A binder for this site faces two chemical tasks. It must cover a largely nonpolar helical surface, built from phenylalanine, leucine, methionine, valine and proline, and it must accommodate the glutamates and lysine beside that surface, whose charges are costly to remove from water. The target is a Transposase Tn5 dimerisation domain-containing protein from Leptospira, possibly a single domain of it, and the binder is a nanobody. All structures and outcomes here are computed predictions, and no affinity has been measured.

Target sequence: MFESFEWKGIYCRIFETPKPPNKEPDLDTVLSWIAKLGGHLARKSDAPPGPLVIFKGLMRAVEIGFMFKLLTKA

Starting nanobody: EVQLVESGGGLVQAGDSLRLSCTASGRNIRVLAMAWFRQAPGKEREFVSVISWSSGATDYADSVRGRFSISADSAKNTVYLQMNSLKPEDTAVYYCAVGALDSSGRLIRRNGEIHWGQGTQVTVSS

Predicted structure:
Amino acid sequence: MFESFEWKGIYCRIFETPKPPNKEPDLDTVLSWIAKLGGHLARKSDAPPGPLVIFKGLMRAVEIGFMFKLLTKA
Amino acid sequence: EVQLVESGGGLVQAGDSLRLSCTASGRNIRVLAMAWFRQAPGKEREFVSVISWSSGATDYADSVRGRFSISADSAKNTVYLQMNSLKPEDTAVYYCAVGALDSSGRLIRRNGEIHWGQGTQVTVSS
Repeated sequence: MFESFEWKGIYCRIFETPKPPNKEPDLDTVLSWIAKLGGHLARKSDAPPGPLVIFKGLMRAVEIGFMFKLLTKA
Repeated sequence: EVQLVESGGGLVQAGDSLRLSCTASGRNIRVLAMAWFRQAPGKEREFVSVISWSSGATDYADSVRGRFSISADSAKNTVYLQMNSLKPEDTAVYYCAVGALDSSGRLIRRNGEIHWGQGTQVTVSS
């Protein structure tokens, strides 16, 4: 599973909160957040996020996790 | 750790074809998606194409749609870019990038960024 700083940083960004949960989410949940980072609206849509949306989300997820780690260790 | 090994670049003439390949190697990695980007001299690196490992779904930049085709051999963690009807404006260094998880399920990264290949030069003369 993702490092705690990775999924906590993603959560805080997506839900616009400084208070991540303590319980580690499952992989599918984190992947859904990554899609949202890439621009997936997550509406009541039958269409899954496209590969570009997923890849943009992955790029953002890496940067967010890195910054979250730095800021919470300071 | 992961290594990206790119190949297939070269000098060709307008109208020619080239096929690029890139292999993501590493112990117990799980590839989620692989993508191609390119950077021409004096320009920013730009998206070219992407493929999802789980669904096989693809996408392309408008400038290459219909001319370039991305495919994957998921068993070998290898992505290909077939470039047809090449134009001088396709001249660039082409970079492979991977979104993958390591054996512990963590995102593979280098220096706080997604992992990039070192690039392969494609030059299209008119």

Residues are numbered sequentially along each chain, without an antibody numbering scheme. In the starting model, CDR1, CDR2, CDR3 and the framework cover the target from P51 to V62, while CDR3 also reaches its N-terminus. Each mutant is made from the reference, meaning the best design so far, and compared with it. All changes are in the binder.

## Mutant 1: R30K+V50S

I read R30K+V50S as a predicted loss for binding. Binder R30 only grazes target L27, whereas V50 in CDR2 rests against target P51, L52 and F55. The mutant cannot be placed reliably. A hydroxyl in that nonpolar cluster seems the likelier cost, though the two changes are not separated.

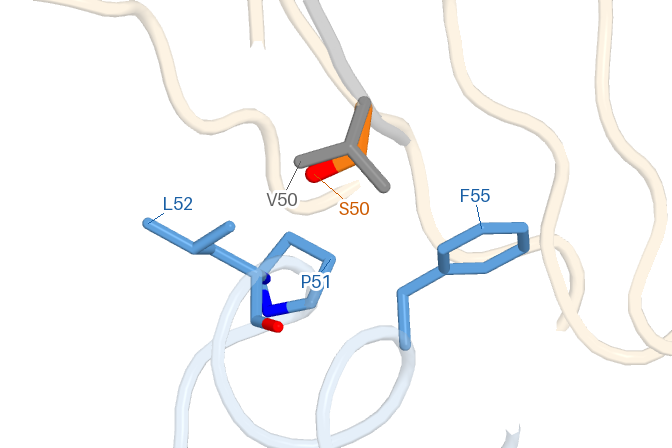
V50S beside target P51, L52 and F55, with the old side chain in gray, the new one in orange and the target residues in blue. Each close-up shows one of several predicted models, with close polar atoms joined by dashes; only those that persist from model to model count as bonds in the text.

## Mutant 2: G112V+I114F

G112V+I114F is expected to leave the nanobody binding less tightly. In CDR3, G112 lightly touches target V62, E63 and F66, and I114 lies against target F55, L58 and M59. Both changes add bulk, and valine also restricts the backbone, but without a dependable pose neither can be singled out.

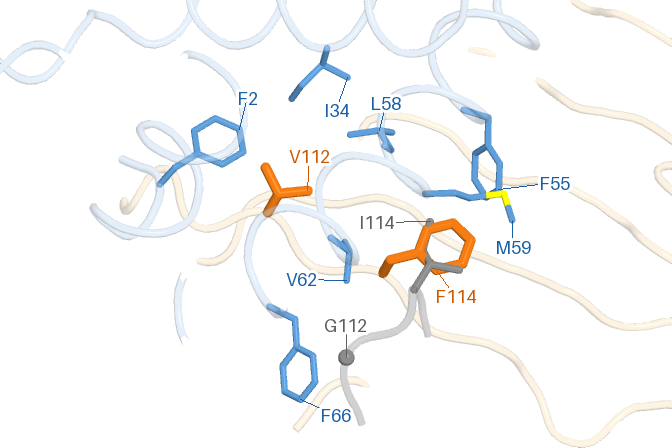
G112V+I114F laid onto the reference pose, with target residues including F55, L58, M59, V62 and F66.

## Mutant 3: A35V+V50M

Per the model, binding after A35V+V50M moves sharply downward from the reference. A35 in CDR1 and V50 in CDR2 both meet target F55, with V50 also covering target P51 and L52. The new contacts are uncertain, but enlarging two side chains around one ring plausibly leaves it too little room.

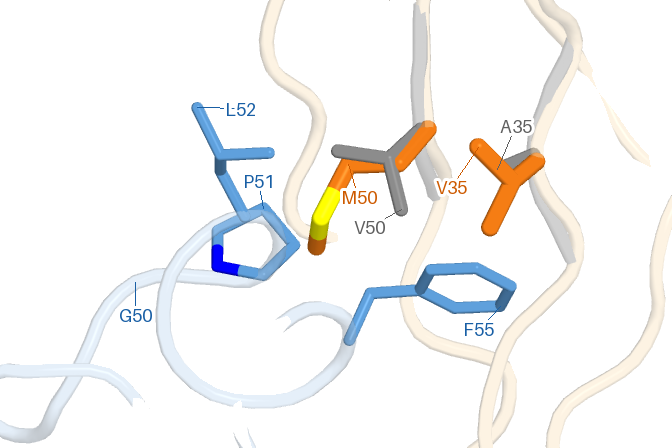
A35V+V50M laid onto the reference pose, with target G50, P51, L52 and F55.

## Mutant 4: L32F

With L32F, predicted affinity is greatly diminished. L32 in CDR1 sits against target L58, and its replacement yields no trustworthy pose. Since both side chains are nonpolar, the difficulty is probably shape: a broad, rigid ring may not fit where the branched leucine does.

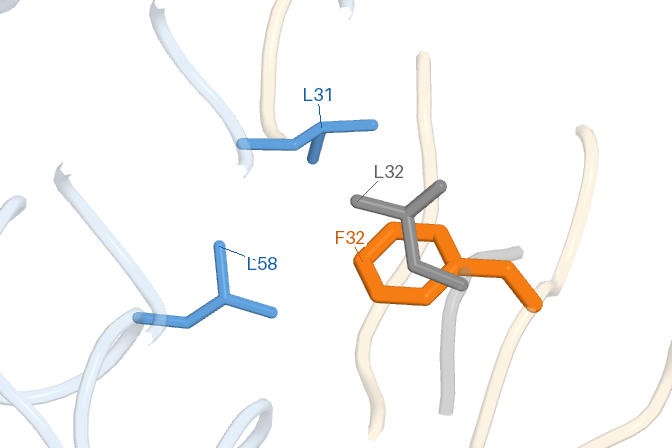
L32F with target L31 and L58.

## Mutant 5: R109L

I take R109L to be a large predicted loss for binding. R109 in CDR3 forms salt bridges with target E3 and E6 and leans on target V62, although it also lies near the like charge of target K69. The mutant has no reliable placement. Leucine cannot pair with glutamate, and that sacrifice appears to outweigh any relief from repulsion.

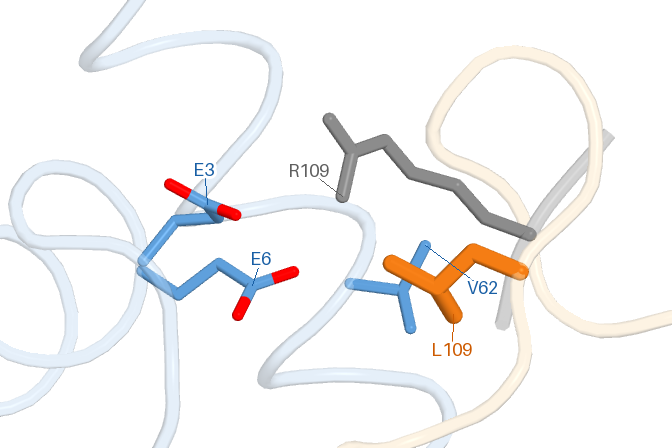
R109L with target E3, E6 and V62.

## Mutant 6: I51Y+I114W

I51Y+I114W probably loosens binding, according to the prediction. I51 in CDR2 only brushes target P51, while binder I114 engages target F55, L58 and M59. Tryptophan may be too large for that patch, or tyrosine may disturb CDR2; the pose is too uncertain to decide.

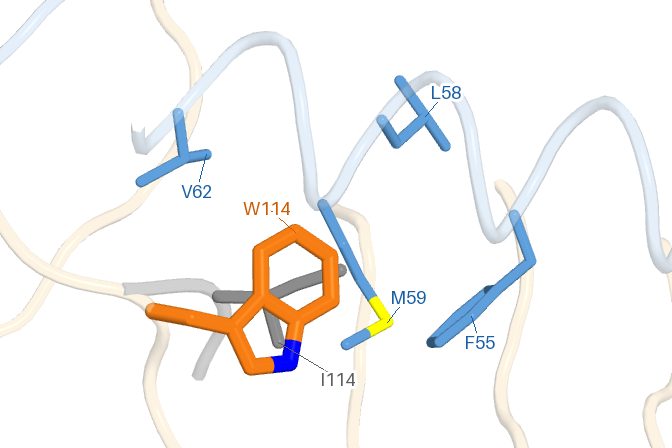
I114W with target F55, L58, M59 and V62.

## Mutant 7: M34W

Modelled binding moves upward after M34W, and this mutant replaces the starting design as the reference. M34 in CDR1 scarcely reaches target F55, and W34 makes no steady target contact. Instead the pose shifts: binder L32 gains target L31 and I54, and binder S52 gains target P51. The contacts of binder A33 with target F55 and binder L101 with target F2 disappear, as does the backbone hydrogen bond from binder S104 to target M1. Position 34 usually faces the nanobody core, so tryptophan may act indirectly, by adjusting how the loops are presented.

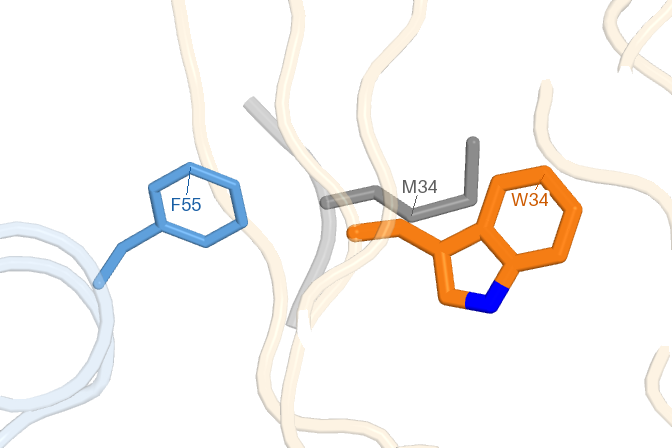
M34W with target F55.

## Mutant 8: D59G+I108Y

For D59G+I108Y, computed affinity is much diminished versus the reference. D59 in CDR2 rests on target L52, and I108 in CDR3 makes a backbone hydrogen bond to target E24. Glycine removes one side chain and tyrosine enlarges the other. Either could be responsible, since no credible arrangement emerges for the mutant.

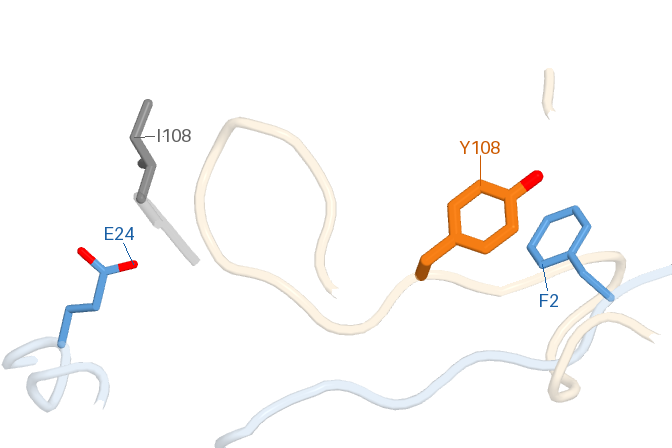
I108Y laid onto the reference pose, with target F2 and E24.

## Mutant 9: A97E+V98L

As I read the prediction, A97E+V98L is a heavy loss for binding. At the base of CDR3, A97 lies against target F55, which V98 touches only marginally. The mutant's pose is unresolved. A carboxylate forced against a nonpolar ring would be costly to desolvate, although the larger leucine may contribute too.

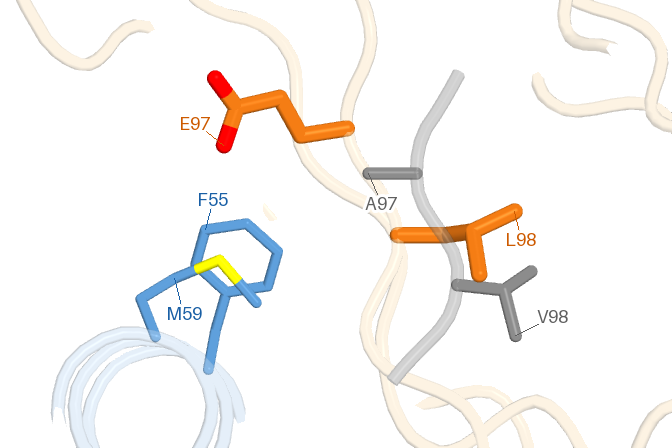
A97E+V98L with target F55 and M59.

## Mutant 10: I108L+I114F

I108L+I114F is predicted to leave the nanobody binding more tightly, and both changes join M34W in the reference. Binder F114 covers the same target residues that I114 does in the preceding reference, F55, L58, M59 and V62, but lacks its backbone hydrogen bond with target E3. Binder position 108 gives up its hydrogen bond to target E24 and now just grazes target V62.

The pose shifts again. Binder A33 and L101 recover target F55 and F2, respectively, and binder G105 gains a backbone hydrogen bond with target E3. Binder L32 releases target L31 and I54, and framework F37 releases target M59. Phenylalanine may fill the nonpolar patch more completely, but it cannot take sole credit: I114F also occurs in the unfavorable mutant 2, with a different partner and without W34.

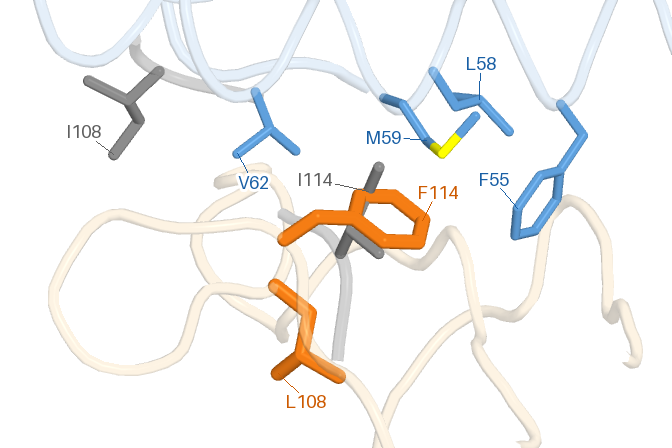
I108L+I114F with the previous binder laid onto the new pose, beside target F55, L58, M59 and V62.

## Mutant 11: G99I

In the model, binding falls steeply after G99I. G99 in CDR3 lies just within reach of target F55 and L58. No dependable pose is found with isoleucine, which suggests that the position has little spare room or needs the backbone freedom of glycine.

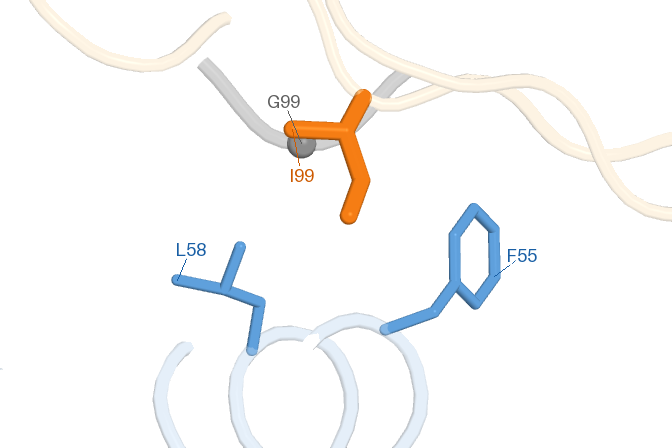
G99I with target F55 and L58.

## Mutant 12: S52K+D59E

With S52K+D59E, expected affinity is far below that of the reference. In CDR2, S52 skims target P51, and D59 skims target P51 and L52. The longer K52 and E59 press against those same residues and form hydrogen bonds to the backbone of target P49 and L52, respectively. These added contacts do not explain the result; partial burial of charged groups is one possible cost.

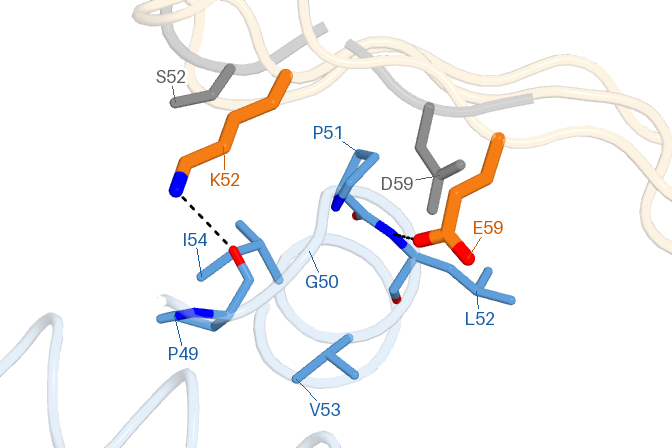
S52K+D59E with the target segment from P49 to I54.

## Mutant 13: E113W

I regard E113W as a major predicted loss for binding. E113 in CDR3 hardly meets target V62, whereas W113 settles against target E63. Elsewhere, binder G105 loses its backbone hydrogen bond with target E3, and binder R106 leaves target F5 and the vicinity of target K69. The new contact seems to come at the expense of the loop's fit along the target's N-terminus.

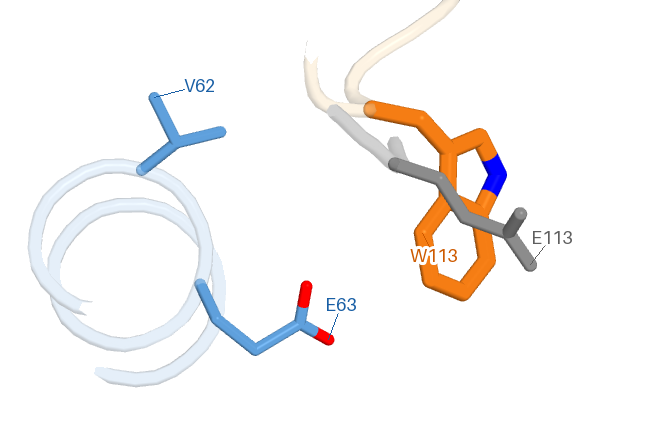
E113W with target V62 and E63.

## Mutant 14: S104D+F114D

S104D+F114D is expected to leave the nanobody binding far less tightly. In CDR3, S104 is at the fringe of target E3, and F114 covers target F55, L58, M59 and V62. The mutant cannot be positioned with confidence. Both aspartates look unsuitable, one approaching a like charge and the other replacing a ring on a hydrophobic surface.

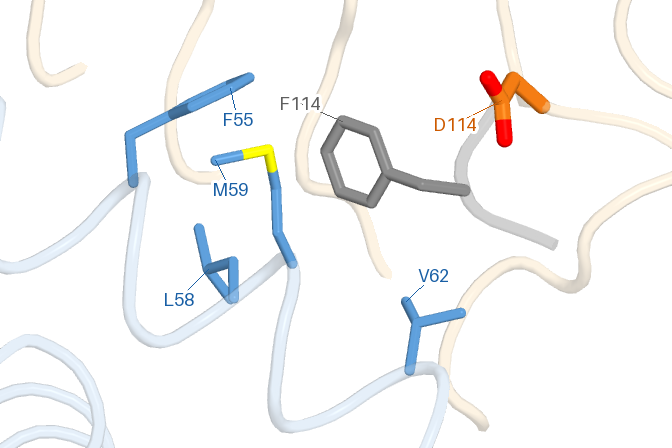
F114D laid onto the reference pose, with target F55, L58, M59 and V62.

## Mutant 15: V50S+G105I

Per the model, V50S+G105I moves binding strongly downward. Binder V50 contacts target P51, L52 and F55, and binder G105 pairs its backbone with that of target E3; the mutant's contacts are undetermined. Serine again accompanies a loss, consistent with a need for nonpolar contact at position 50, but isoleucine could equally distort CDR3.

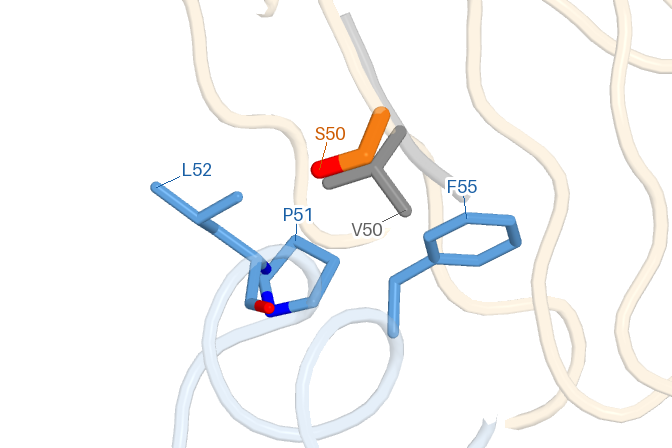
V50S with target P51, L52 and F55.

## Mutant 16: R109Y+G112I

For R109Y+G112I, predicted affinity is severely reduced. In the reference, binder R109 forms a salt bridge with target E6, lies against target V62 and hydrogen-bonds to its backbone. Binder G112 brushes target V62 and F66. Tyrosine lacks the positive charge and isoleucine may crowd the helix, though no reliable pose confirms either explanation.

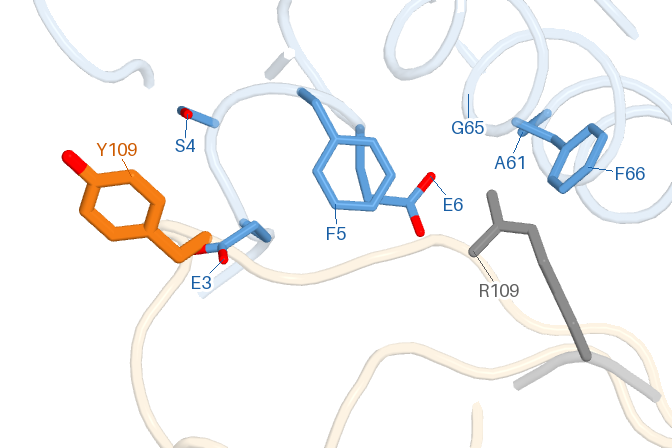
R109Y laid onto the reference pose, with target residues including E3, F5, E6, A61 and F66.

## Mutant 17: R109L

I read R109L, now made in the current reference, as again a large predicted loss. Leucine keeps the nonpolar contact with target V62 but forfeits the hydrogen bond to its backbone and the salt bridge with target E6. Binder G105 and R106 lose the same contacts as in mutant 13, while binder D59 gains one with target L52. This isolated change suggests that the charged, hydrogen-bonding end of arginine is what matters.

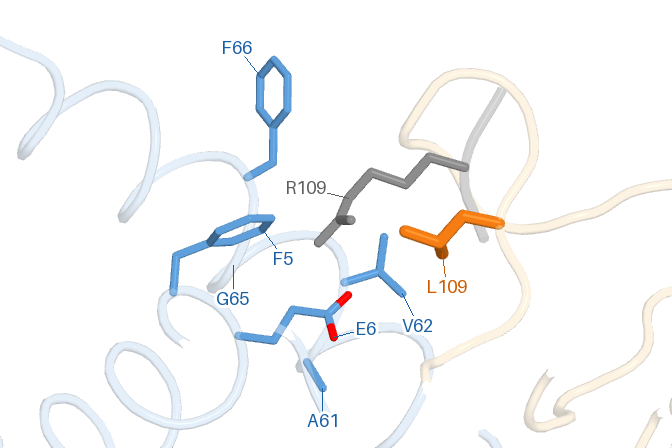
R109L with target F5, E6, A61, V62, G65 and F66.

## Mutant 18: D59Y+S104R

D59Y+S104R probably leaves binding much weaker, as computed. Binder position 59 trades glancing contacts with target P51 and L52 for a firmer one with L52. Binder position 104, previously just touching target E3, now pairs its backbone with that of target M1. However, binder G105 and R106 again lose the contacts lost in mutant 13. A displaced CDR3 may outweigh the local gains, though neither change is tested alone.

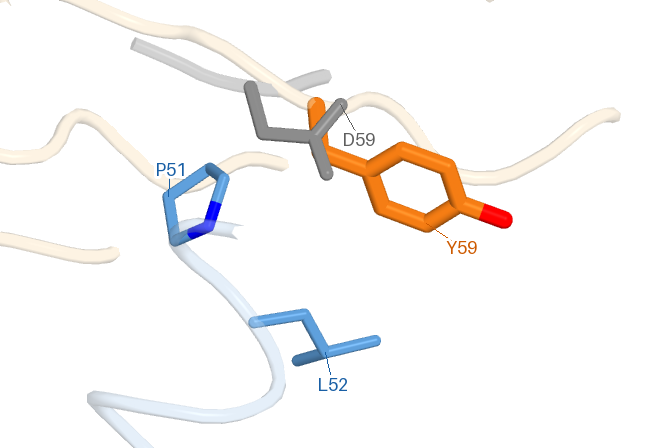
D59Y with target P51 and L52.

## Mutant 19: L108T

Modelled binding drops far below the reference after L108T. Both leucine and threonine at this CDR3 position only graze target V62, so the contacts offer no explanation. A polar, beta-branched residue may alter the loop's preferred conformation.

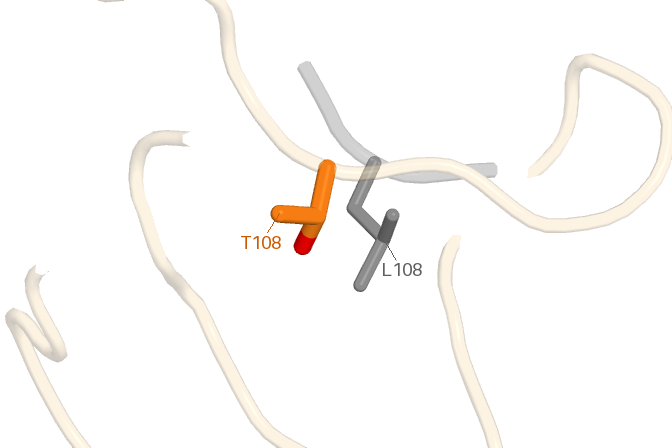
L108T, with no target residue close enough to be drawn.

## What the predictions favor

The best design is mutant 10, which carries M34W+I108L+I114F. It is predicted to bind far better than the starting nanobody, although its interface is modelled with only moderate confidence.

Final nanobody: EVQLVESGGGLVQAGDSLRLSCTASGRNIRVLAWAWFRQAPGKEREFVSVISWSSGATDYADSVRGRFSISADSAKNTVYLQMNSLKPEDTAVYYCAVGALDSSGRLLRRNGEFHWGQGTQVTVSS

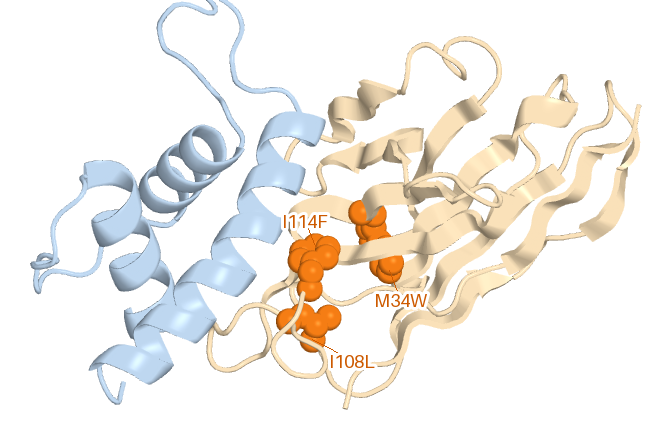
The whole final complex, with the target in pale blue, the binder in pale orange and the side chains changed by M34W+I108L+I114F as orange spheres.

The predictions favor a closely fitted nonpolar surface around target F55, formed by binder A33, A35, A97, V50, F37 and F114. Binder F47 and A57 extend it over target L52 and P51, respectively, and binder L32 and W116 over target L58 and M59. Small residues are preferred at binder positions 35, 97 and 99, leucine at 32 and valine at 50, although several of these preferences rest on paired changes. Binder F114 is favored together with L108, in a design that already carries W34.

At the charged edge, the predictions favor arginine at binder position 109, paired with target E6. They also favor a CDR3 conformation that keeps G105 hydrogen-bonded to target E3, R106 against target E3 and F5, and the nonpolar L101 and L107 against target F2.

They argue against crowding target F55, placing polar or charged groups on the hydrophobic patch, removing the charge at binder position 109, and gaining peripheral contacts at the expense of CDR3's fit. Binder positions with little direct contact also need care, since the predictions prefer tryptophan to methionine at 34, leucine to threonine at 108 and glutamate to tryptophan at 113.